Researcher: Let's start with the two chains. The target is an M67 family metallopeptidase from Paenibacillus, possibly one domain of it.
Target: MTAFQGTPPPIWLDSSVQLMLGKHLLTCLPHEACGLLLGTAAAGGILVSSYVPLSNVAPDPLHAFVPDPSEWVSALFSSPVPIGLFHSHPTSPPWPSPADLQGLNALGPEFCAYLIGSPGTDCENSPDLSGFIISREPGPDGQPRPQLLHTAIQVLLK
The binder is a 76-residue minibinder with three helices.
Starting binder: MKEEEKKKKRQERVKRSIIHFAKGATIDEMYEALKALKEKRDSTTNPDLREIIDELIDYVEEVIALREIAEKEKKR

Predicted complex (target, then binder):
Amino acid sequence: MTAFQGTPPPIWLDSSVQLMLGKHLLTCLPHEACGLLLGTAAAGGILVSSYVPLSNVAPDPLHAFVPDPSEWVSALFSSPVPIGLFHSHPTSPPWPSPADLQGLNALGPEFCAYLIGSPGTDCENSPDLSGFIISREPGPDGQPRPQLLHTAIQVLLK
Amino acid sequence: MKEEEKKKKRQERVKRSIIHFAKGATIDEMYEALKALKEKRDSTTNPDLREIIDELIDYVEEVIALREIAEKEKKR
Repeated sequence: MTAFQGTPPPIWLDSSVQLMLGKHLLTCLPHEACGLLLGTAAAGGILVSSYVPLSNVAPDPLHAFVPDPSEWVSALFSSPVPIGLFHSHPTSPPWPSPADLQGLNALGPEFCAYLIGSPGTDCENSPDLSGFIISREPGPDGQPRPQLLHTAIQVLLK
Repeated sequence: MKEEEKKKKRQERVKRSIIHFAKGATIDEMYEALKALKEKRDSTTNPDLREIIDELIDYVEEVIALREIAEKEKKR
């Protein structure tokens, strides 16, 4: 009931997925990359164990992303199941824009994790990642209002 | 029993995702989705999964048909 939330649960990310996100981000430059995060969501946290890169078919892919509808539908049948979305910011920090927040309305309630990445500055080509939980708590008018709650990303080496 | 319940939950998850997609998709995007559903059906040997895909194909075809009718009525 409390209006104040506790610490959001962490997102556990297999190191293989972290590597795939970085490679996909770099391959798509200067366009935004996007894809589906696959895994398991439970009360103790979220595990992202696989990634499906999707083609970005936005009319302006430098500043927006629209996943290919055919690839999106095919990916819905994946194992493990889709639980989240990834997209990249080629030239800005990995933090949600107002447009990204509005885009949350397109995600069904089965989506609970959201990752945003930017090109990293280190020599290992690791992406600069921010992790978020998609919260759908009721707003002031009683309607669910999806929002992003920043949380930790914990990378699993094995 | 328990396997039937798990199957229903997975079916409902996929159905919700497709329904949510269809609410925002253009007619062209829905035709691309339909193509993907038909390809998945043709490659699937699991009869339970195949039944779900057939239901989704019917749903998307109905949404397309209704929207095409609405588009023609607006031109009148």
Where do they meet?

Modeller: On the target, the site is a helical stretch from Pro69 to Phe77 plus nearby loops, including Ser78 to Pro82 and Leu107 to Phe111. Binder helix 1 does most of the work: Arg10 hydrogen-bonds through its side chain to the backbone of Phe77 and Ser78, Arg13 lies against Val81 and Glu110, and Val14, Ser17, Ile18, His20 and Phe21 continue the contact. Helix 2 adds Glu29 and Glu32 against Pro69, Ala36 against Ser70 and Val73, Leu37 against Val73 and Phe77, and Lys40 against Phe77. Helix 3 adds Leu49 and Ile53, also against Phe77. The structures are computed, and so is every verdict on whether a substitution helps, hurts or leaves binding alone; nothing here is measured.

Researcher: Trial 1 is Glu29Gln/Glu32Tyr, both on helix 2 facing target Pro69. What happens?

Modeller: Glu29Gln/Glu32Tyr is predicted to bind worse, so the parent sequence stays. Both glutamates touch Pro69 in the parent, but the model can't place their replacements reliably. The contacts don't explain the loss, and neither substitution can be singled out.

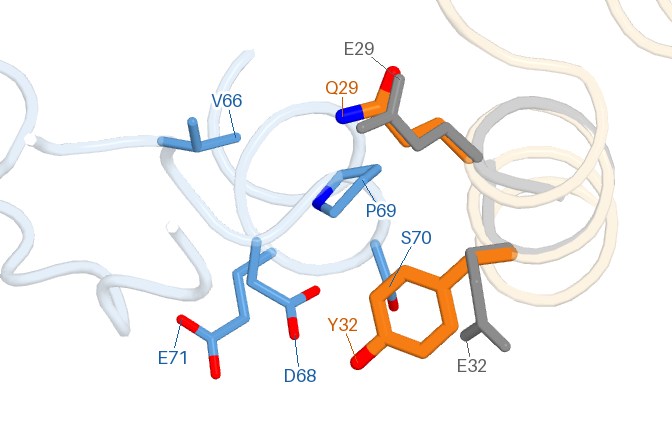
Glu29Gln and Glu32Tyr laid onto the parent's pose, with the old side chains gray, the new ones orange and target residues, including Pro69 and Ser70, blue. Each close-up shows one of several predicted models, with close polar atoms joined by dashes; the discussion ignores those that don't recur across predictions.

Researcher: Trial 2 is Leu37Val/Ile53Glu, on helices 2 and 3, near target Phe77.

Modeller: With Leu37Val/Ile53Glu, predicted affinity is lower, and the parent sequence is kept. Leu37 rests on Val73 and Phe77, and Ile53 on Phe77. The new arrangement is uncertain, but a shorter side chain and a negative charge probably both suit greasy Phe77 less well.

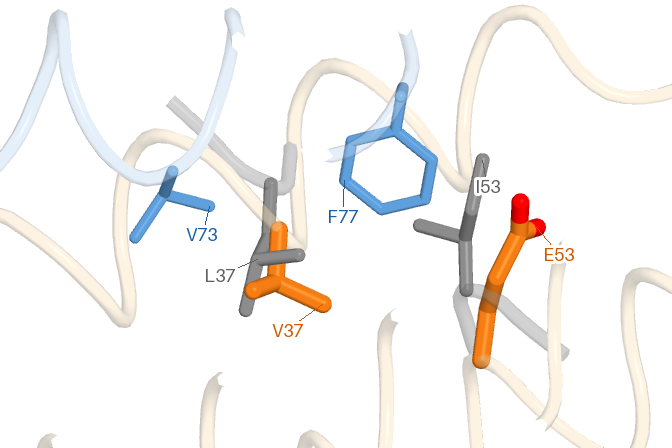
Leu37Val and Ile53Glu beside target Val73 and Phe77.

Researcher: Trial 3 is Arg10Trp/Ala36Asn. Arg10 reaches target backbone from helix 1; Ala36 sits on helix 2 over Ser70 and Val73.

Modeller: Arg10Trp/Ala36Asn brings a large predicted loss, and the parent sequence stands. No dependable contacts emerge for either new residue. Tryptophan lacks arginine's charge and multiple hydrogen-bonding groups, so the link to the backbone of Phe77 and Ser78 is likely weakened, though Ala36Asn may contribute too.

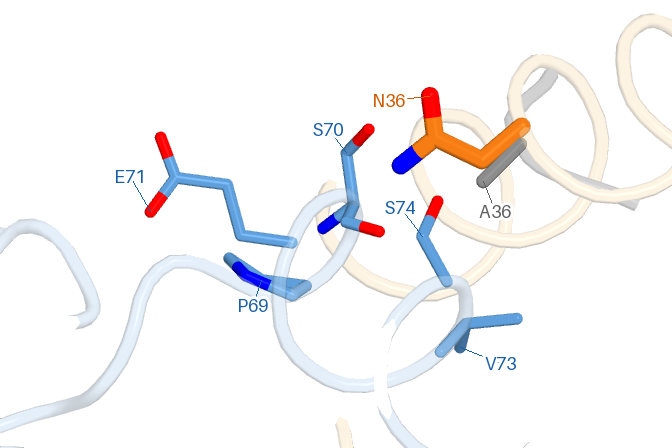
Ala36Asn laid onto the parent's pose, near target Pro69, Ser70 and Val73.

Researcher: Trial 4 is Arg13Tyr/Leu37Arg. Arg13 is on helix 1 by target Val81 and Glu110; Leu37 is on helix 2.

Modeller: Arg13Tyr/Leu37Arg is a far poorer predicted binder than the parent sequence, which carries on. The variant's contacts can't be read with confidence. A likely problem is the positive charge at position 37, where leucine meets Val73 and Phe77, but the pair doesn't show what Arg13Tyr does by itself.

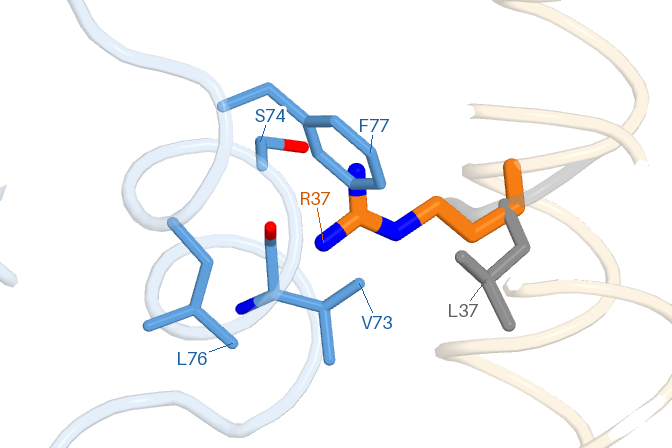
Leu37Arg laid onto the parent's pose, near target Val73, Leu76 and Phe77.

Researcher: Trial 5 is Ser17Lys/Glu29Asp. Ser17 is on helix 1 against target Leu76, and Glu29 touches Pro69.

Modeller: The modelled interface deteriorates sharply with Ser17Lys/Glu29Asp, and the parent sequence remains. Neither new side chain has a trustworthy position. Lysine puts a charge where small serine meets greasy Leu76, a plausible cost; aspartate keeps the charge at 29 but is shorter. The two effects can't be separated.

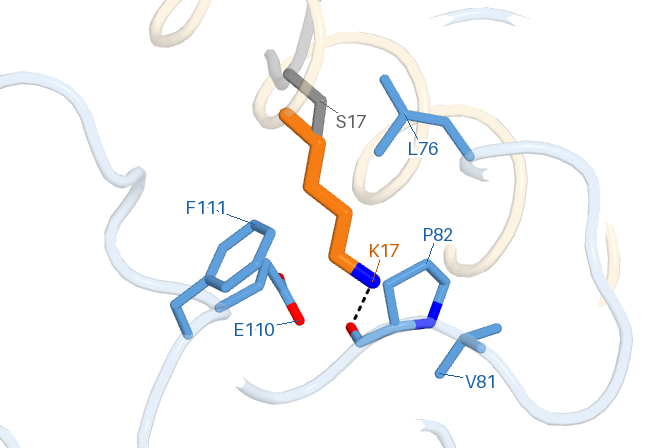
Ser17Lys near target Leu76, Pro82 and Glu110.

Researcher: Trial 6 is Arg10Asn/Glu29Ile, one substitution on helix 1 and one on helix 2.

Modeller: Arg10Asn/Glu29Ile is predicted to bind worse, and the parent sequence is retained. The parent's Arg10 bonds to the backbone of Phe77 and Ser78, and its Glu29 touches Pro69; what replaces those contacts is unclear. Asparagine is shorter and uncharged, so it may not reach as arginine does. Glu29Ile could also be at fault.

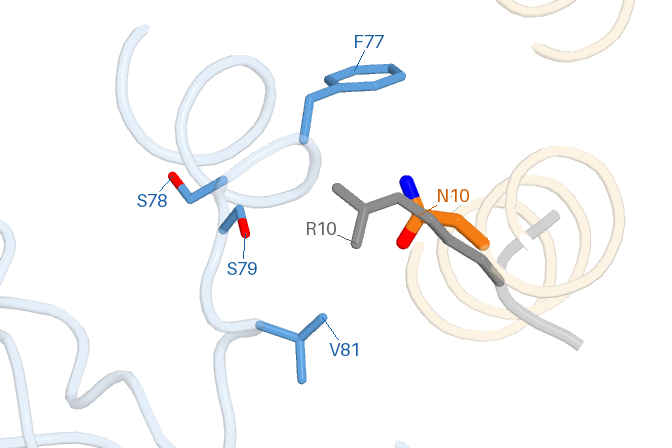
Arg10Asn near target Phe77, Ser78 and Val81.

Researcher: Trial 7 is Ser17Leu/Ala36Gln, the first by target Leu76, the second over Ser70 and Val73.

Modeller: Ser17Leu/Ala36Gln gives a large predicted loss, leaving the parent sequence in place. The model settles on no firm contacts for either residue. Glutamine is larger and more polar than the alanine that lies against Val73, which may hurt, but the leucine isn't cleared.

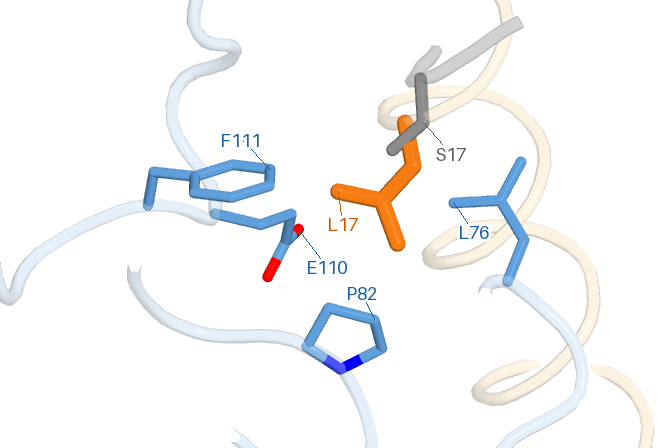
Ser17Leu near target Leu76, Pro82 and Glu110.

Researcher: Trial 8 is Ser17Asn/His20Leu, both on helix 1. His20 lies against target Ala106, Leu107 and Gly108.

Modeller: Ser17Asn/His20Leu is predicted to bind much better, and it becomes the parent sequence. Asn17 keeps the Leu76 contact and adds side-chain hydrogen bonds to Glu110 and to the backbone of Gly108. Leu20 makes only light contact with Asn105 through Gly108. The new hydrogen bonds are the likelier source of the gain, though the pair isn't separated.

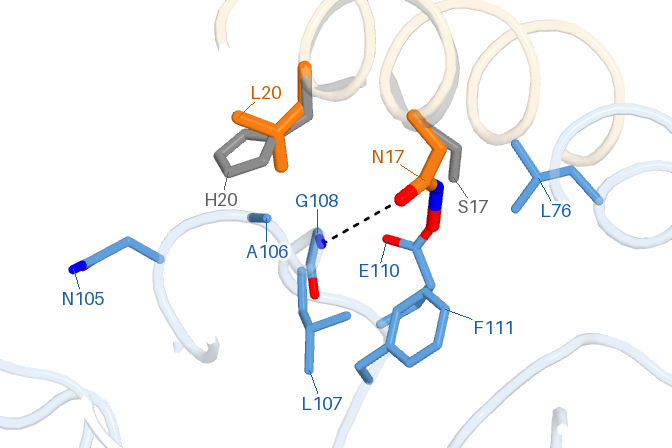
Ser17Asn and His20Leu near target Leu76, Leu107, Gly108 and Glu110.

Researcher: Trial 9 is Val14Ile/Glu32Met. Val14 is on helix 1 against target Phe77; Glu32 is on helix 2 at Pro69.

Modeller: Predicted affinity is higher with Val14Ile/Glu32Met, which is carried forward as the parent sequence. Ile14 still meets Phe77, and Met32 still meets Pro69 while its backbone hydrogen-bonds to Ser70. Both new side chains offer more greasy surface, which probably helps, but their shares are unknown.

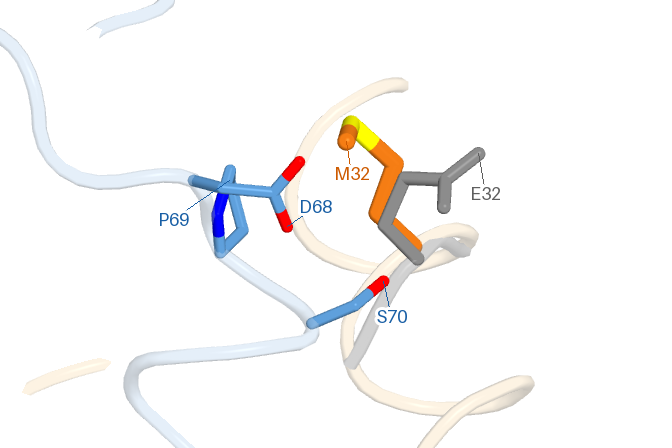
Glu32Met near target Asp68, Pro69 and Ser70.

Researcher: Trial 10 is Arg13Phe/Leu37Lys. In this parent, Arg13 also hydrogen-bonds to the backbone of target Leu76.

Modeller: Arg13Phe/Leu37Lys is predicted to bind far worse, so the parent sequence is unchanged. The variant's pose is unreliable. Phenylalanine can't make Arg13's side-chain hydrogen bond, and lysine brings charge to the Val73 and Phe77 contact; either could matter.

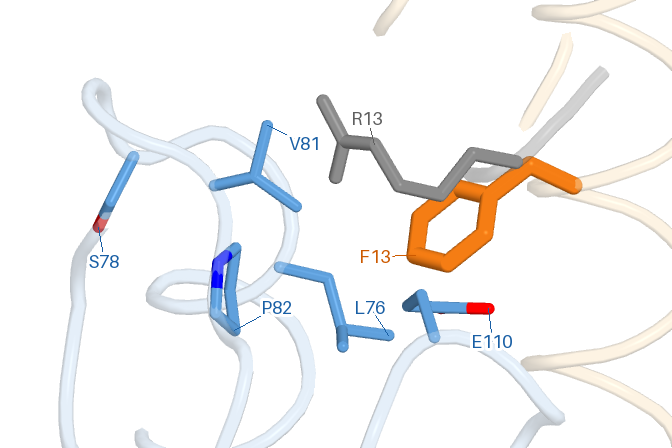
Arg13Phe laid onto the parent's pose, near target Leu76, Val81 and Glu110.

Researcher: Trial 11 is Ile14Asn/Asn17Arg, both on helix 1, facing target Phe77 and Leu76 respectively.

Modeller: The modelled interface becomes much poorer with Ile14Asn/Asn17Arg, and the parent sequence holds. Ile14 meets Phe77, while Asn17 touches Leu76 and hydrogen-bonds to Glu110; neither replacement can be placed with confidence. Polar asparagine is probably a poor partner for Phe77, though Asn17Arg may share the blame.

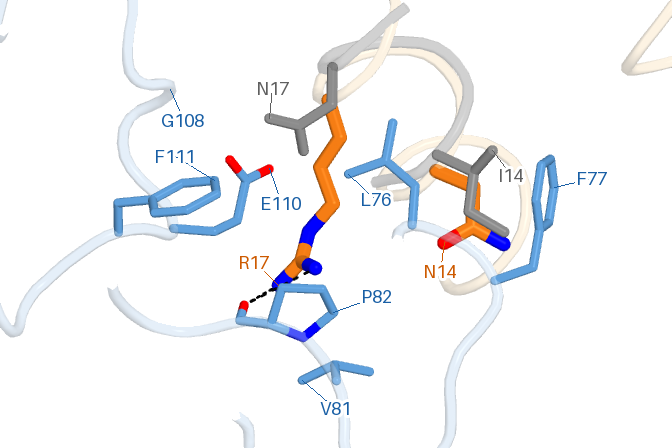
Ile14Asn and Asn17Arg near target Leu76, Phe77 and Glu110.

Researcher: Trial 12 is Arg13Lys/Glu29Lys. The first keeps a positive charge; the second reverses a negative one.

Modeller: Arg13Lys/Glu29Lys causes a large predicted loss, and the parent sequence stays. Lys13 still touches Glu110 but drops Val81 and the hydrogen bond to Leu76's backbone. Lys29 still touches Pro69. Elsewhere, Arg10 gains contacts with Ser78 and Val81, and Ile18 trades Val73 for Phe77. Lysine's loss of contacts at 13 may explain part of the result.

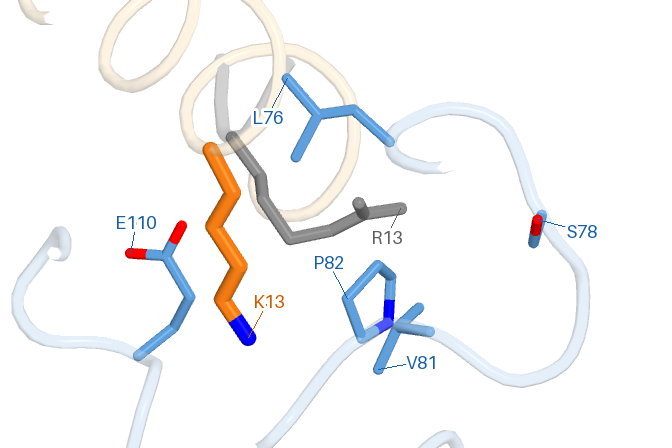
Arg13Lys near target Leu76, Val81 and Glu110.

Researcher: Trial 13 is Asn17Ser/Leu20Ala, two smaller side chains on helix 1.

Modeller: Asn17Ser/Leu20Ala is a far poorer predicted binder, and the parent sequence is kept. Ser17 still meets Leu76 but loses the hydrogen bond to Glu110, a likely cost. Ala20 keeps the same light contacts with Ala106, Leu107 and Gly108. Arg13 also loses its bond to Leu76's backbone.

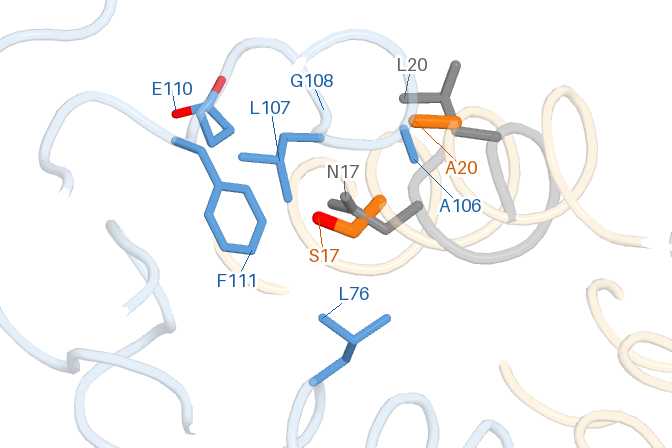
Asn17Ser and Leu20Ala near target Leu76, Leu107 and Glu110.

Researcher: Trial 14 is Arg16Glu/Leu37Gln. Arg16, on helix 1, touches target Pro109 and forms a salt bridge with Glu110.

Modeller: With Arg16Glu/Leu37Gln, predicted affinity is much lower, and the parent sequence remains. The new contacts are unresolved. Glutamate would set negative against negative at Glu110, a probable penalty, while polar glutamine replaces the leucine on Val73 and Phe77.

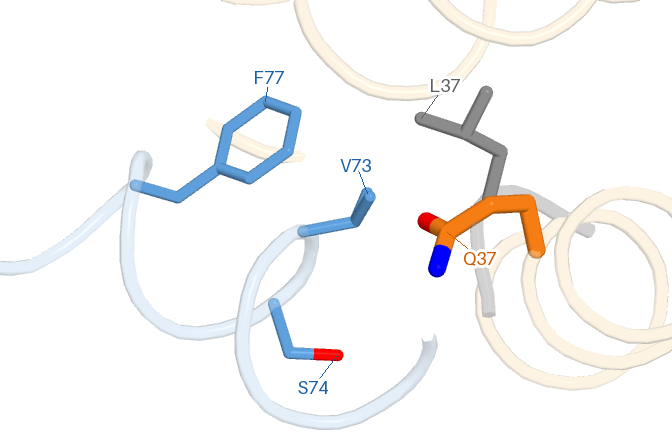
Leu37Gln laid onto the parent's pose, near target Val73, Ser74 and Phe77.

Researcher: Trial 15 is Arg13Tyr/Lys40Leu, on helix 1 by target Val81 and Glu110, and on helix 2 by Phe77.

Modeller: Arg13Tyr/Lys40Leu is a better predicted binder and becomes the parent sequence. Tyr13 touches Leu76, Val81, Pro82 and Glu110, and its side chain hydrogen-bonds to the backbone of Pro82. Leu40 stays against Phe77. Leu20 now meets Leu107 more firmly, and Phe21 gains Val73. Tyrosine's mix of aromatic surface and a polar group plausibly suits this spot, but Lys40Leu may help as well.

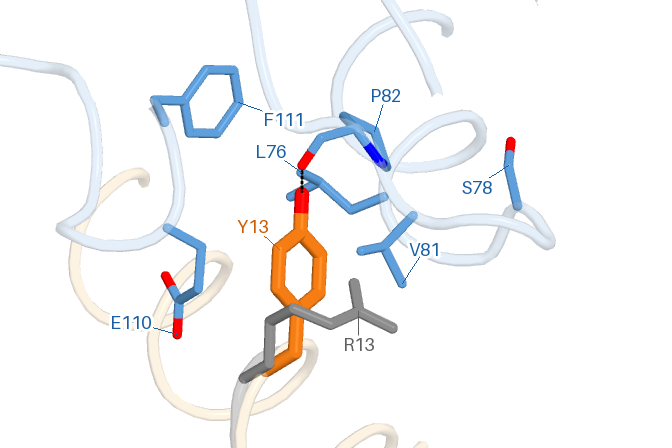
Arg13Tyr near target Leu76, Val81, Pro82 and Glu110.

Researcher: Trial 16 is Phe21Pro/Ala25Tyr. Phe21 is on helix 1 against target Pro69 and Val73; Ala25 is in a loop with no steady target contact.

Modeller: Phe21Pro/Ala25Tyr is predicted to bind far worse, so the parent sequence continues. Pro21 touches Trp72 instead of Pro69 and Val73, while Tyr25 gains Pro69. Arg10 and Asn17 pick up hydrogen bonds, yet Leu20 loses Leu107 and Leu37 loses Phe77. Proline commonly disrupts helices and lacks the aromatic ring, a likely reason.

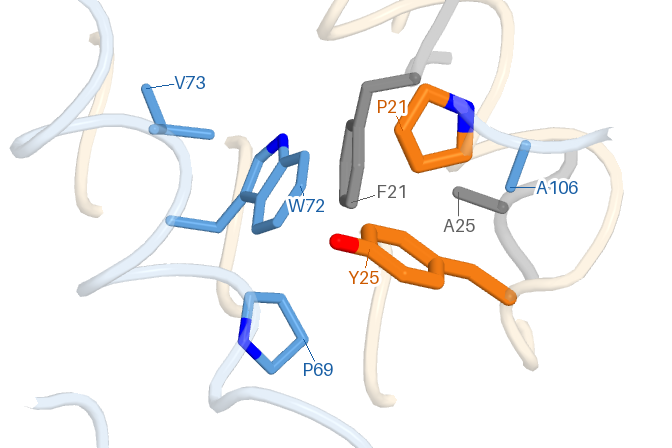
Phe21Pro and Ala25Tyr near target Pro69, Trp72 and Val73.

Researcher: Trial 17 is Ala36Lys/Leu49Lys, on helices 2 and 3.

Modeller: Ala36Lys/Leu49Lys produces a large predicted loss, and the parent sequence is retained. Lys36 keeps Ser70 but loses Val73; Lys49 still touches Phe77. Arg10 gains contacts, while Leu20, Phe21 and Glu29 lose some. Two added charges at a largely greasy surface probably cost more than those gains return.

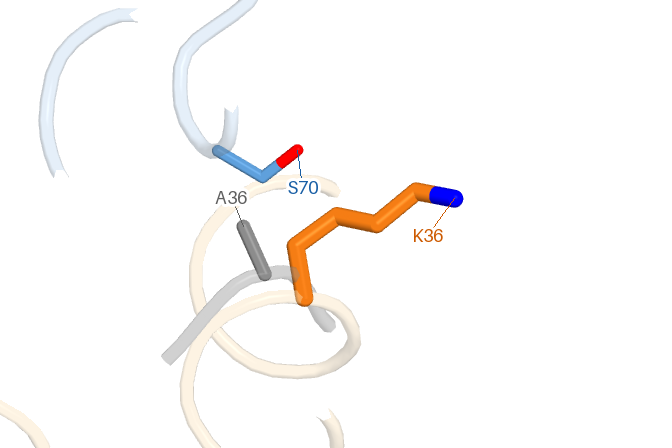
Ala36Lys near target Ser70, with the old binder laid onto the new pose.

Researcher: Trial 18 is Glu29Leu/Ile53Leu, on helix 2 by target Pro69 and helix 3 by Phe77.

Modeller: The modelled interface deteriorates badly with Glu29Leu/Ile53Leu, and the parent sequence stands. Leu29 keeps Pro69 and adds Val66, and Leu53 keeps Phe77. Leu20, Phe21 and Leu37 each lose a contact, while Arg10 and Asn17 gain some. These mixed changes don't account for so large a drop.

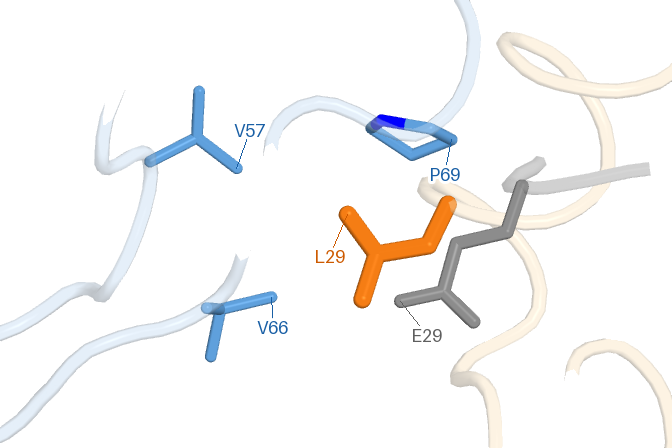
Glu29Leu near target Val57, Val66 and Pro69.

Researcher: Trial 19 is Phe21Pro/Glu29Leu, on helices 1 and 2, both at target Pro69.

Modeller: Phe21Pro/Glu29Leu is predicted to bind much worse, and the parent sequence is unchanged. Neither new residue settles into a dependable position. Losing the aromatic ring to a helix-disrupting proline is a likely contributor, but Glu29Leu is present too.

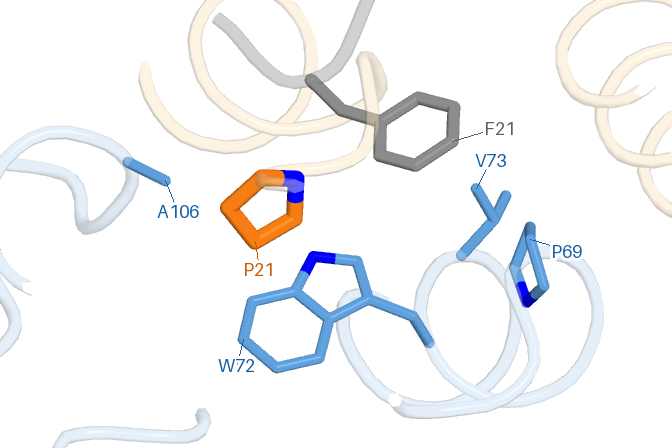
Phe21Pro laid onto the parent's pose, near target Pro69, Trp72 and Val73.

Researcher: Which sequence is the overall best?

Modeller: The parent from trial 15, which carries Arg13Tyr, Val14Ile, Ser17Asn, His20Leu, Glu32Met and Lys40Leu. It is predicted to bind far better than the starting design.
Final binder: MKEEEKKKKRQEYIKRNIILFAKGATIDEMYMALKALKELRDSTTNPDLREIIDELIDYVEEVIALREIAEKEKKR

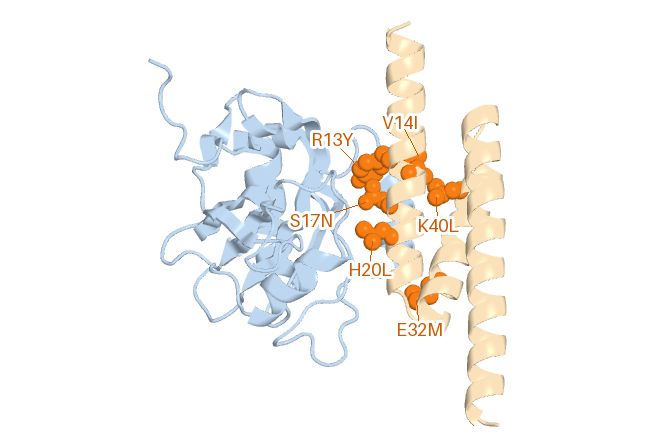
The whole final complex, with the target pale blue, the binder pale orange and the side chains that differ from the start shown as orange spheres.

Researcher: So what does this target want from a binder?

Modeller: The predictions favor a greasy core around target Phe77 and Val73, edged by specific polar contacts. Isoleucine at 14 and leucine at 37 suit the core; polar or charged replacements there all fare worse, always in pairs. Leucine at 40 and 49 and isoleucine at 53 fit the same pattern, with less evidence. Position 36 favors small alanine: asparagine, glutamine and lysine all sit in losing pairs.

Along helix 1, keep Arg10 for the target backbone and Arg16 for Glu110. Position 17 favors asparagine, which touches Leu76 and hydrogen-bonds to Glu110; serine, lysine, leucine and arginine look poorer. Tyrosine at 13 does well beside Leu40 but appears in a losing pair with Arg37, so its partners matter. Leucine at 20 and phenylalanine at 21 are favored, and proline at 21 is best avoided.

At Pro69, methionine is favored at 32. Glutamate is the safer choice at 29, since every replacement tried belongs to a losing pair, though the contacts don't show why. Because all these substitutions come in twos, each lesson about a single position remains an inference.